# Designing a minibinder against a YaeQ family protein

The target is a YaeQ family protein from Gammaproteobacteria.

Target sequence: MAEKATIYKANIQLADMDRQVYGDYSLTIALHPSETHERMLVRILAFCYCAAENLVFTRGLSSVDEPDLWRKHDDGRILEWIEVGQPSVERLKKASSQAESVKVFAYGRGLDIWWKNNISAIASLPKVQVQCFGTGELQAACAGVEKTMNLSVSITENMVYLSTAEGNTYTLGLREMRDL

Starting binder sequence: MKTRAEELVEEFVEGLRKEVKAGLIDYKTVFKQLKKYLKSKGFLPSAPQLHLFFFNVIKLVKKIEKE

Predicted complex (target, then binder):
């Protein structure tokens, strides 16, 4: 039997003091059979960091032609293309040709190697911004992942403060991989 | 049952009532003021705890706005 996506719910109370965005979001998130809780959490955090009108989760891992999230103008132009993980340069070139802005939320083992191998090519893509989460902090925050999450997310000075309804707290740094 | 921290947050927000009713709240400024207020009362929360208290501040501010 083929495995099916598992549906998660996340009720987010967001306080982004860097962008002055304060709002409540009710998210329905499909965890794909090949997707870890860690990757899903990064998708949630990317949503929070980029929260804006028309920002949506896409088919992600189910579609080679879609990012993890995007934000579109009403006329169909892709304003923001959001990748999670360690995408190939070929994928980033495609995203750059289709969107006005491309953001990568990188994480995971081999991040430094991935960056070293790809930095020259990514530097030729001015639309691409790469940020990353630290592995230990992200893995610790996965303890808060459950089928229905009630999360408070505070963002200031590129630090993410995540708390659960039970009062558990997690702190994650979001680092810029390059200044362009 | 209220904790001491919860009572301090309520007192802090009550001190902002005029600004809340006037629509003059800037949450970035309020966050800094909350930190200073708690310190003046001898309460030194960790950074994660401070952000928890800050969400309580936001909740109480929204409650006053609806009055």
């Amino acid at each position: 039997m083929a495995e099916k996506a598992t549906i998660y719910k996340a009720n987010i109370q967001l306080a982004d003091m860097d962008r002055q965005v304060y709002g409540d979001y009710s998210l329905t998130i499909a965890l794909h059979p090949s997707e870890t809780h860690e990757r899903m959490l990064v998708r949630i955090l990317a949503f929070c960091y980029c929260a804006a009108e028309n920002l949506v989760f896409t088919r992600g891992l189910s579609s080679v032609d879609e990012p993890d999230l995007w934000r579109k103008h009403d006329d169909g132009r892709i304003l923001e293309w959001i990748e999670v993980g360690q995408p190939s340069v070929e994928r980033l070139k495609k995203a750059s040709s289709q969107a006005e802005s491309v953001k990568v939320f990188a994480y995971g083992r081999g991040l430094d190697i991935w960056w070293k191998n790809n930095i020259s090519a990514i530097a030729s893509l001015p639309k691409v911004q790469v940020q990353c989460f630290g592995t230990g902090e992200l893995q610790a925050a996965c303890a808060g992942v459950e089928k229905t999450m009630n999360l408070s997310v505070s963002i200031t000075e590129n630090m993410v403060y995540l708390s659960t309804a039970e009062g558990n707290t997690y702190t994650l740094g979001l680092r810029e991989m390059r200044d362009l | 049952m209220k904790t001491r921290a919860e009572e301090l947050v309520e007192e802090f927000v009550e001190g902002l009532r005029k600004e809340v009713k006037a629509g003059l709240i800037d949450y970035k400024t309020v966050f800094k003021q909350l930190k200073k207020y708690l310190k003046s009362k001898g309460f030194l929360p960790s950074a994660p705890q401070l952000h928890l208290f800050f969400f309580n501040v936001i909740k109480l501010v929204k409650k006053i706005e609806k009055e």

All structures and outcomes here were computed rather than measured, so every effect on binding is a prediction.

## Trial 1

Y27V + P48N + F54W came out far behind the starting design in the prediction and was dropped. In the starting binder, Tyr27 of helix 2 lay against the target's Tyr22, while Pro48 and Phe54 of helix 3 rested on the target's Thr169 and Met17. The variant could not be placed reliably on the target, so its new contacts were unknown. Shrinking one aromatic side chain, enlarging another and replacing a rigid proline could each have disturbed the fit.

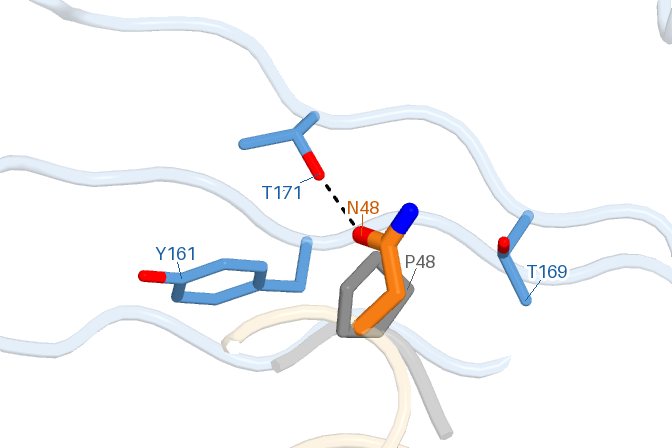
P48N beside the target's Tyr161, Thr169 and Thr171, with the old side chain in gray, the new one in orange and target residues in blue. Dashes in these pictures mark polar contacts in a single prediction; only those that persist from model to model count as bonds in the text.

## Trial 2

L44K + N56K + K59N scored far above the starting design, and all three edits were carried forward. None of the original side chains had held a steady contact with the target, nor did the new lysines at loop position 44 and helix 3 position 56. Asn59, however, formed a hydrogen bond to the target's Gln13. Two amides make natural partners because each can donate and accept hydrogen bonds. This was a plausible source of the gain, although the lysines may also have contributed.

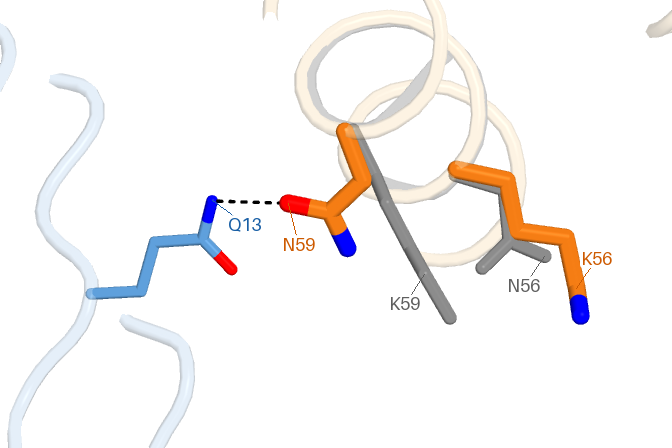
K59N and N56K, shown with the target's Gln13.

## Trial 3

With A47E + F53L, the binder came out ahead of the best design so far in the prediction, and both edits were kept. Glu47, in the loop before helix 3, leaned on the target's Tyr161 as alanine had. Position 53 in helix 3 made no lasting target contact with either side chain. Glutamate offers more surface to an aromatic ring than alanine does, but the contact partners were unchanged and gave no clear explanation.

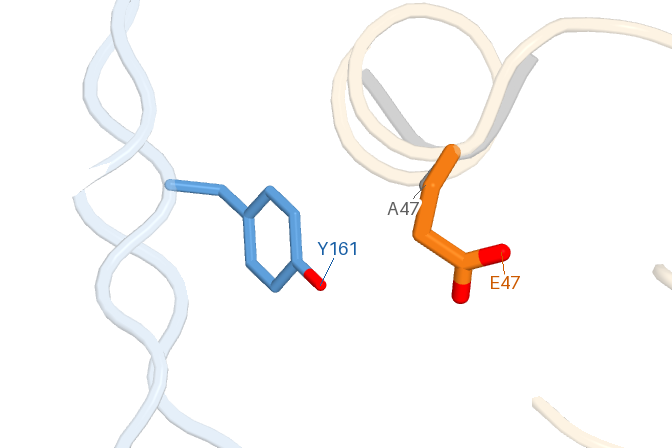
A47E next to the target's Tyr161.

## Trial 4

E47M + H51V scored far below the best design so far and was discarded. The binder's Met47 still touched the target's Tyr161, and its Pro48 now did too. In helix 3, His51 had packed against the target's Ser154 and Tyr161 while hydrogen bonding to the serine. Valine kept the packing but had no polar group for the bond. That loss may have left the serine hydroxyl poorly satisfied, though removing the charge at position 47 could also have mattered.

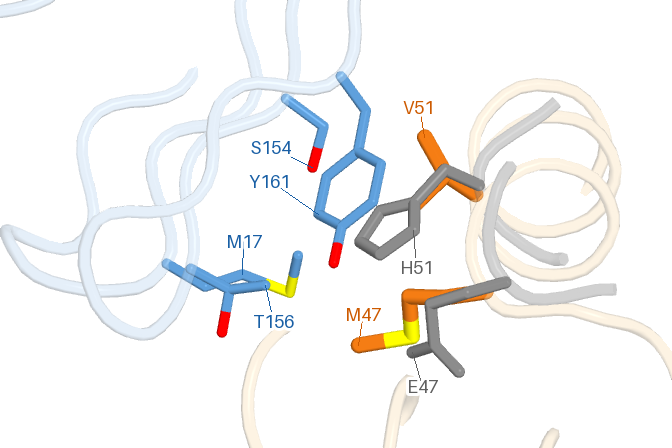
H51V and E47M with the target's Met17, Ser154, Thr156 and Tyr161.

## Trial 5

K28A + F55L fell far behind the best design so far in the prediction and was not kept. The binder's Phe55, in helix 3, had covered the target's Gln13, Ala15, Ser152, Val153 and Ser154, a patch spanning two strands. Leucine packed on only Gln13 and Ser152, adding a backbone hydrogen bond with Gln13.

In helix 2, Lys28 had rested on the target's Gln20, whereas alanine merely grazed Gln20 and Tyr22. The hydrogen bond from the binder's loop residue Asp26 to Gln20 also disappeared. Both smaller side chains probably left target surface uncovered.

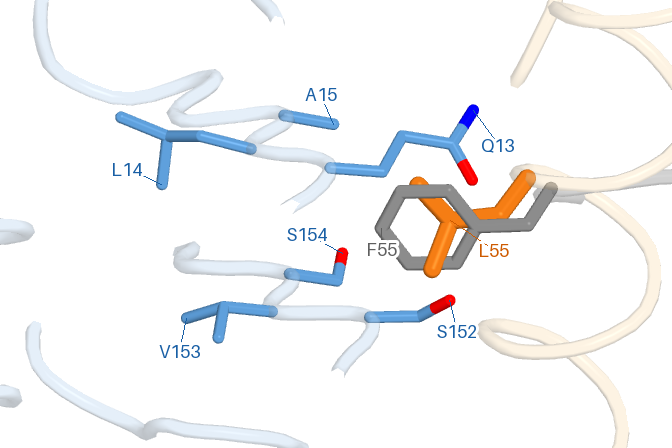
F55L with the target's Gln13, Leu14, Ala15, Ser152, Val153 and Ser154.

## Trial 6

L38F + S40A scored about level with the best design so far, which stayed in place. Both positions lay in helix 2 and had no steady target contact before or after. Elsewhere, the binder's Lys28 began to touch the target's Met17, with no evident net benefit.

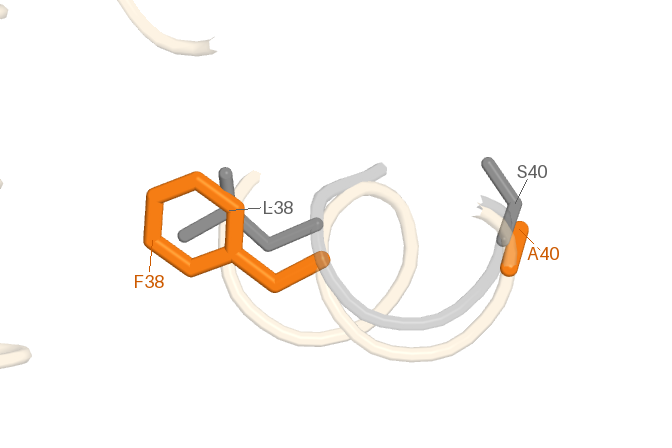
L38F and S40A, with no target residue near enough to be drawn.

## Trial 7

The prediction put Y27K + F54M + F55Q far behind the best design so far, and the edits were dropped. They removed three aromatic rings from the binder: Tyr27 on the target's Tyr22, Phe54 on its Met17 and Phe55 on the two-strand patch. No dependable bound arrangement emerged. Flexible and mostly polar replacements probably could not supply the same broad packing surfaces, but the cost of each was unknown.

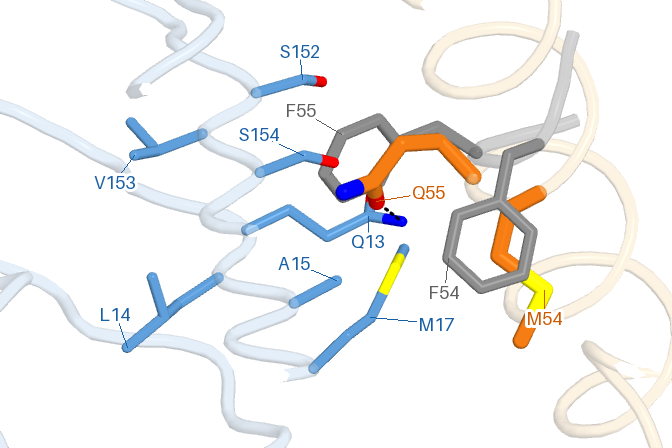
F55Q and F54M with the target's Gln13 to Ala15, Met17 and Ser152 to Ser154.

## Trial 8

I25V + F55M scored below the best design so far and was set aside. Loop position 25 made no regular target contact in either form. The binder's Met55 packed on the target's Gln13, Leu14, Ala15 and Ser152 and made a backbone hydrogen bond with Gln13, but lost phenylalanine's contacts with Val153 and Ser154. Methionine seemed long enough to reach both strands, yet too narrow to cover them as a ring did.

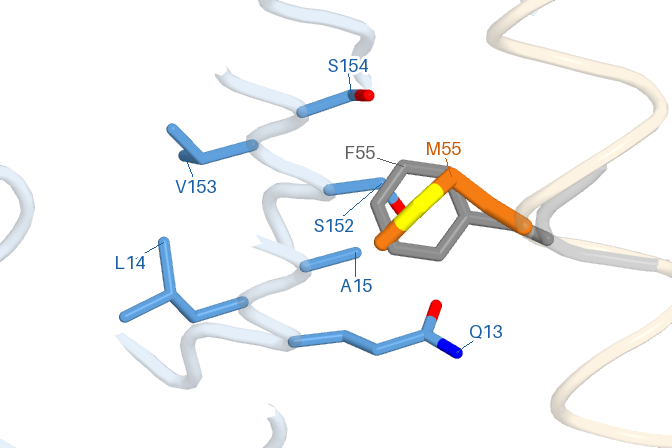
F55M with the target's Gln13 to Ala15 and Ser152 to Ser154.

## Trial 9

F31D + L52I came out far behind the best design so far in the prediction and was discarded. In helix 2, Asp31 still touched the target's Met17, but it put a charge where phenylalanine had offered a nonpolar face, probably a poor match for methionine. In helix 3, Leu52 had only brushed the target's Ser163 and Gly167, and isoleucine brushed Thr169 instead.

The binder's His51 gained packing and a backbone hydrogen bond at the target's Ser152, and its Pro48 reached Tyr161. However, its Phe55 left the target's Ser154, and its Asp26 lost the bond to Gln20.

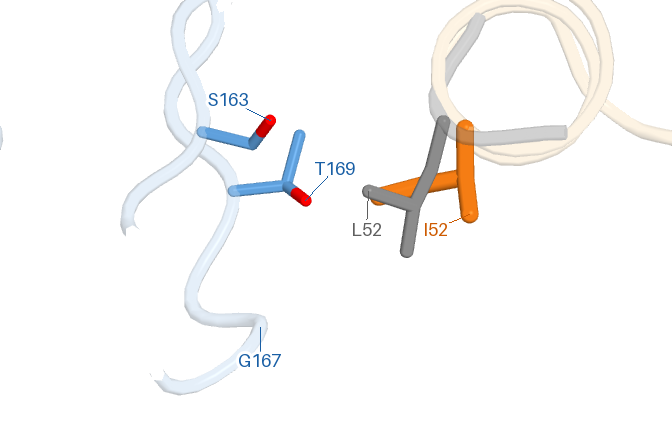
L52I beside the target's Ser163, Gly167 and Thr169.

## Trial 10

H51Q + N59S scored far below the best design so far and was dropped. The binder's Gln51 reproduced histidine's hydrogen bond to the target's Ser154 and its packing on Ser154 and Tyr161. The shorter Ser59 lost asparagine's bond to the target's Gln13. The binder's Phe55 picked up the target's Leu14, while its Asp26 parted from Gln20. The missing bonds offered the simplest explanation, though glutamine may also have been an imperfect substitute for a ring.

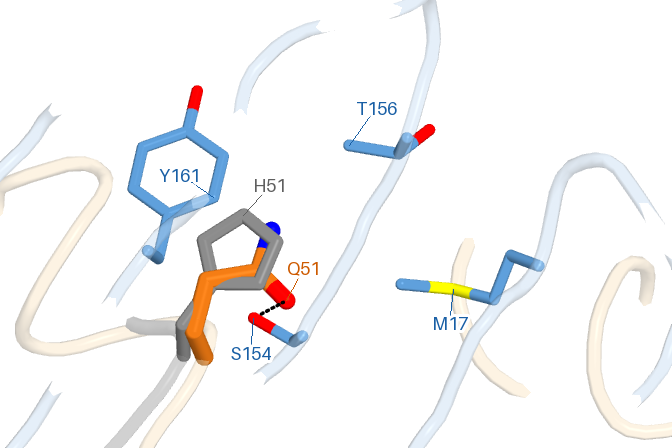
H51Q with the target's Met17, Ser154, Thr156 and Tyr161.

## Trial 11

P48V + N59P landed far behind the best design so far in the prediction and was not kept. The binder's Val48 preserved proline's contact with the target's Thr169, but Pro59 gave up the bond to Gln13. Proline suits the start of a helix, as at position 48, whereas further along it interrupts backbone hydrogen bonding, so helix 3 may have been strained. The binder's Phe54 gained a contact with the target's Ala15, and its Asp26 again lost Gln20.

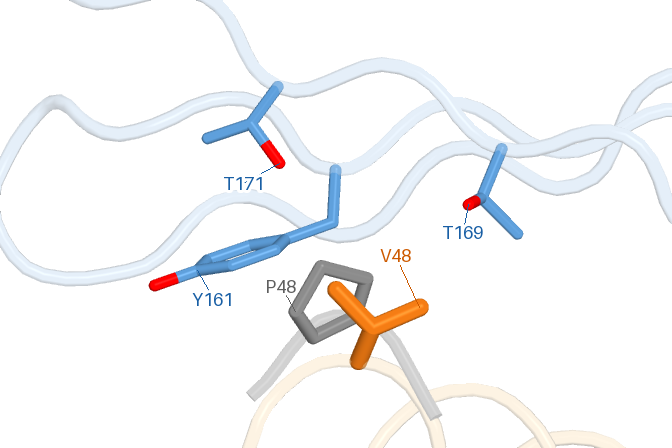
P48V beside the target's Tyr161, Thr169 and Thr171.

## Trial 12

F31Y + F55I + K62M scored far below the best design so far and was set aside. The binder's Tyr31 stayed on the target's Met17. Ile55 retained the target's Gln13, Ala15 and Ser152 but lost Val153 and Ser154. In helix 3, Met62 traded lysine's salt bridge with the target's Asp24 for packing on Tyr22.

The binder's Pro48, His51 and Ile58 gained contacts with the target's Tyr161, Thr156 and Tyr22, respectively, while its Asp26 lost Gln20. The extra packing apparently could not offset the lost polar pairings and reduced strand coverage.

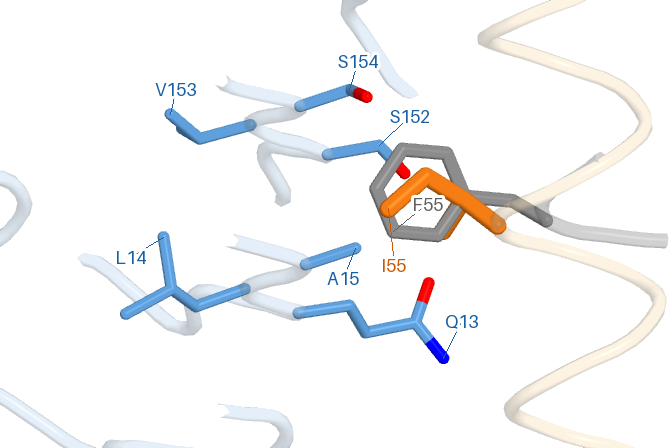
F55I with the target's Gln13 to Ala15 and Ser152 to Ser154.

## Trial 13

F31K + F55W came out behind the best design so far in the prediction and was discarded. The binder's Lys31 remained against the target's Met17, perhaps through its hydrocarbon stem. Trp55 covered much of phenylalanine's patch, adding the target's Leu14 but losing Ser154.

Other contacts shifted: the binder's Lys28 moved from the target's Gln20 to Met17, its Pro48 moved from Thr169 to Tyr161, and its Asp26 released Gln20. Its His51 gained a bond to the target's Ser152 backbone. The larger ring may have nudged the binder out of position, although Lys31 could have shared the responsibility.

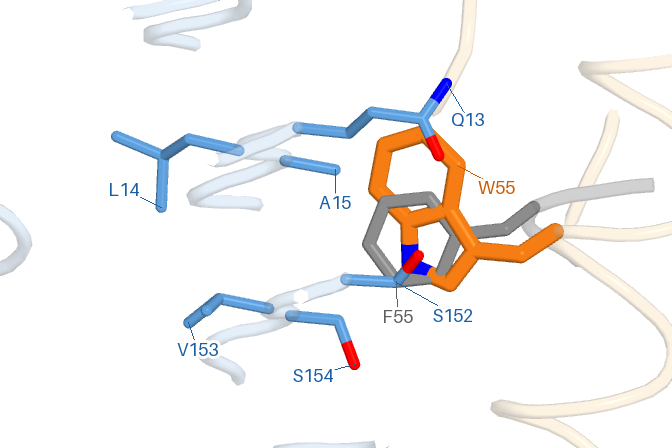
F55W with the target's Gln13 to Ala15 and Ser152 to Ser154.

## Trial 14

K28N + F55V scored far below the best design so far and was dropped. The binder's Asn28 replaced lysine's packing on the target's Gln20 with a hydrogen bond, while Asp26 lost its own bond to that residue. Val55 reached only the target's Gln13 and Ser152. The binder's Pro48, His51 and Phe54 newly touched the target's Tyr161, Thr156 and Ala15, respectively, but valine was probably too small for these adjustments to compensate.

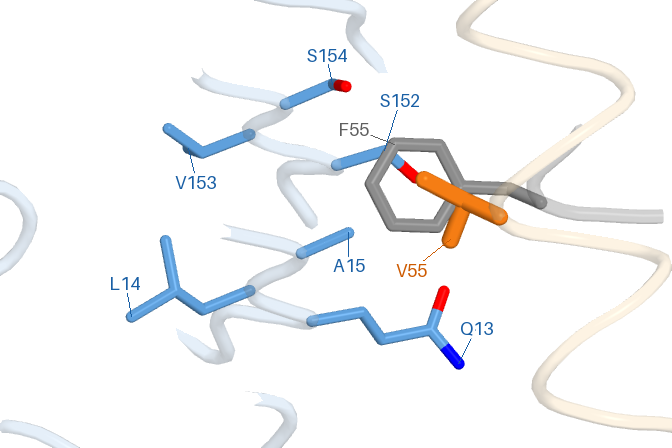
F55V with the target's Gln13 to Ala15 and Ser152 to Ser154.

## Trial 15

In the prediction, F31M + L52K + I58A came out far behind the best design so far, and it was not kept. The binder's Met31 stayed on the target's Met17, and Lys52 turned leucine's glancing contact into a hydrogen bond with the target's Gly167 backbone. In helix 3, Ile58 had skimmed the target's Gln13 and Ala15, whereas alanine skimmed only Gln13. The binder's Asp26 and Lys28 both lost the target's Gln20. Reduced nonpolar bulk may have loosened the binder's helices, outweighing the new bond.

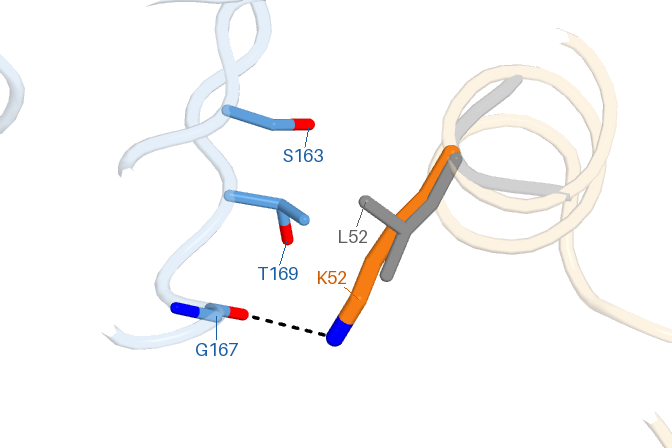
L52K beside the target's Ser163, Gly167 and Thr169.

## Trial 16

H51Y + F55L scored far below the best design so far and was discarded. The binder's His51 and Phe55, one helical turn apart, had both contacted the target's Ser154. The variant had no trustworthy placement on the target, leaving its contacts unknown. Tyrosine may have been too long for histidine's site, and leucine had already covered less of the strands in trial 5.

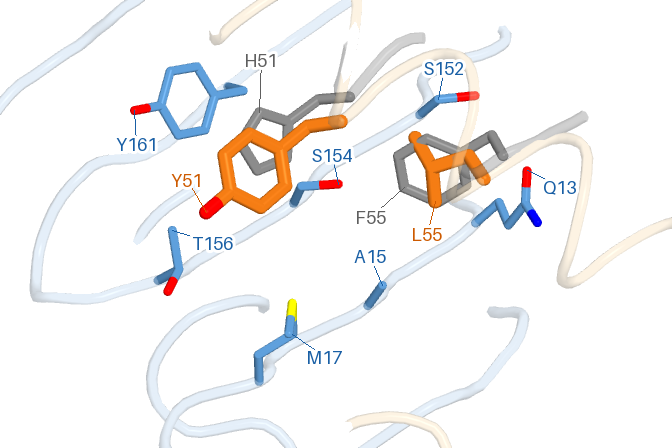
F55L and H51Y with the target's Gln13, Ala15, Met17, Ser152, Ser154, Thr156 and Tyr161.

## Trial 17

K35R + L38F came out ahead of the best design so far in the prediction, and both edits were kept. Neither helix 2 position held a steady target contact before or after. The binder's Lys28 gained packing on the target's Met17, but that had also happened in trial 6, where L38F + S40A made no clear difference. The contacts therefore did not explain the gain. Arg35 may have helped indirectly, alone or with Phe38, but it was never tested separately.

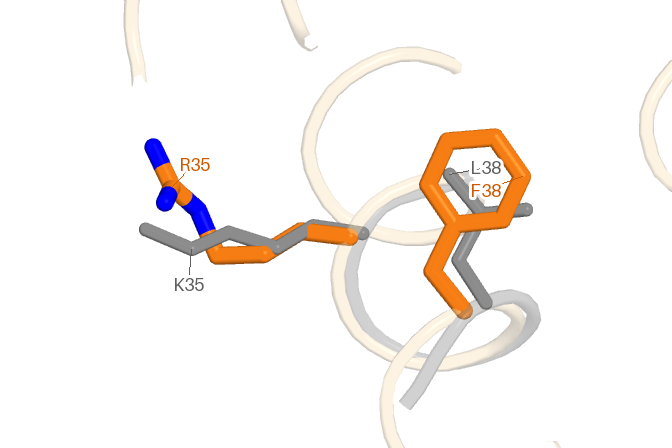
K35R and L38F, with no target residue close enough to be drawn.

## What the target wants from a binder

The best design overall came from trial 17 and carried K35R + L38F + L44K + A47E + F53L + N56K + K59N. It scored far above the starting design, and its interface was predicted with confidence.

Final binder sequence: MKTRAEELVEEFVEGLRKEVKAGLIDYKTVFKQLRKYFKSKGFKPSEPQLHLLFFKVINLVKKIEKE

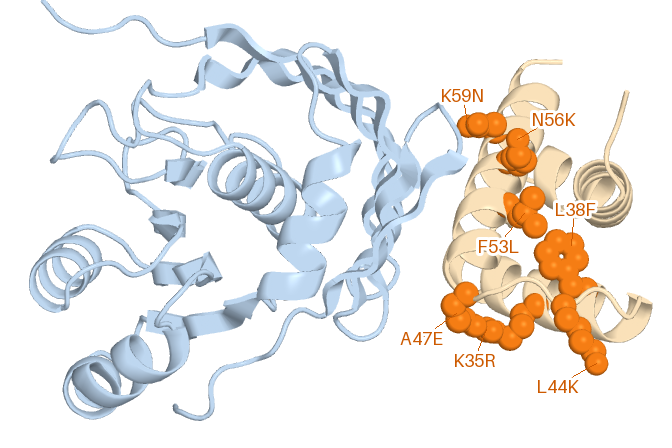
The whole final complex, with the target in pale blue, the binder in pale orange and side chains that differ from the start as orange spheres.

The predictions favored a binder that laid helix 3 across the target's strands, with a broad, flat side chain at position 55. Phenylalanine there covered the target's Gln13, Ala15 and Ser152 to Ser154. Every variant that replaced it scored lower, with methionine and tryptophan variants losing less than those with leucine, isoleucine, valine or glutamine. Each replacement came with other edits, so the evidence lay in the repeated pattern.

Around that ring, the predictions favored keeping the binder's aromatic Phe31 and Phe54 on the target's Met17, Tyr27 on the target's Tyr22, and Pro48 on the target's Thr169. The long side chain of the binder's Lys28 lay against the target's Met17 and Gln20. The favored polar pairings joined the binder's His51 to the target's Ser154, Asn59 to the target's Gln13, Asp26 to the target's Gln20, and the positive Lys62 to the target's Asp24.

The predictions disfavored variants that shrank the aromatic side chains, put a charge at binder position 31, placed proline within helix 3 at position 59, or gave up those polar pairings. New contacts elsewhere often failed to make up for such changes, and every design that advanced had left the existing aromatic contacts and polar pairings in place.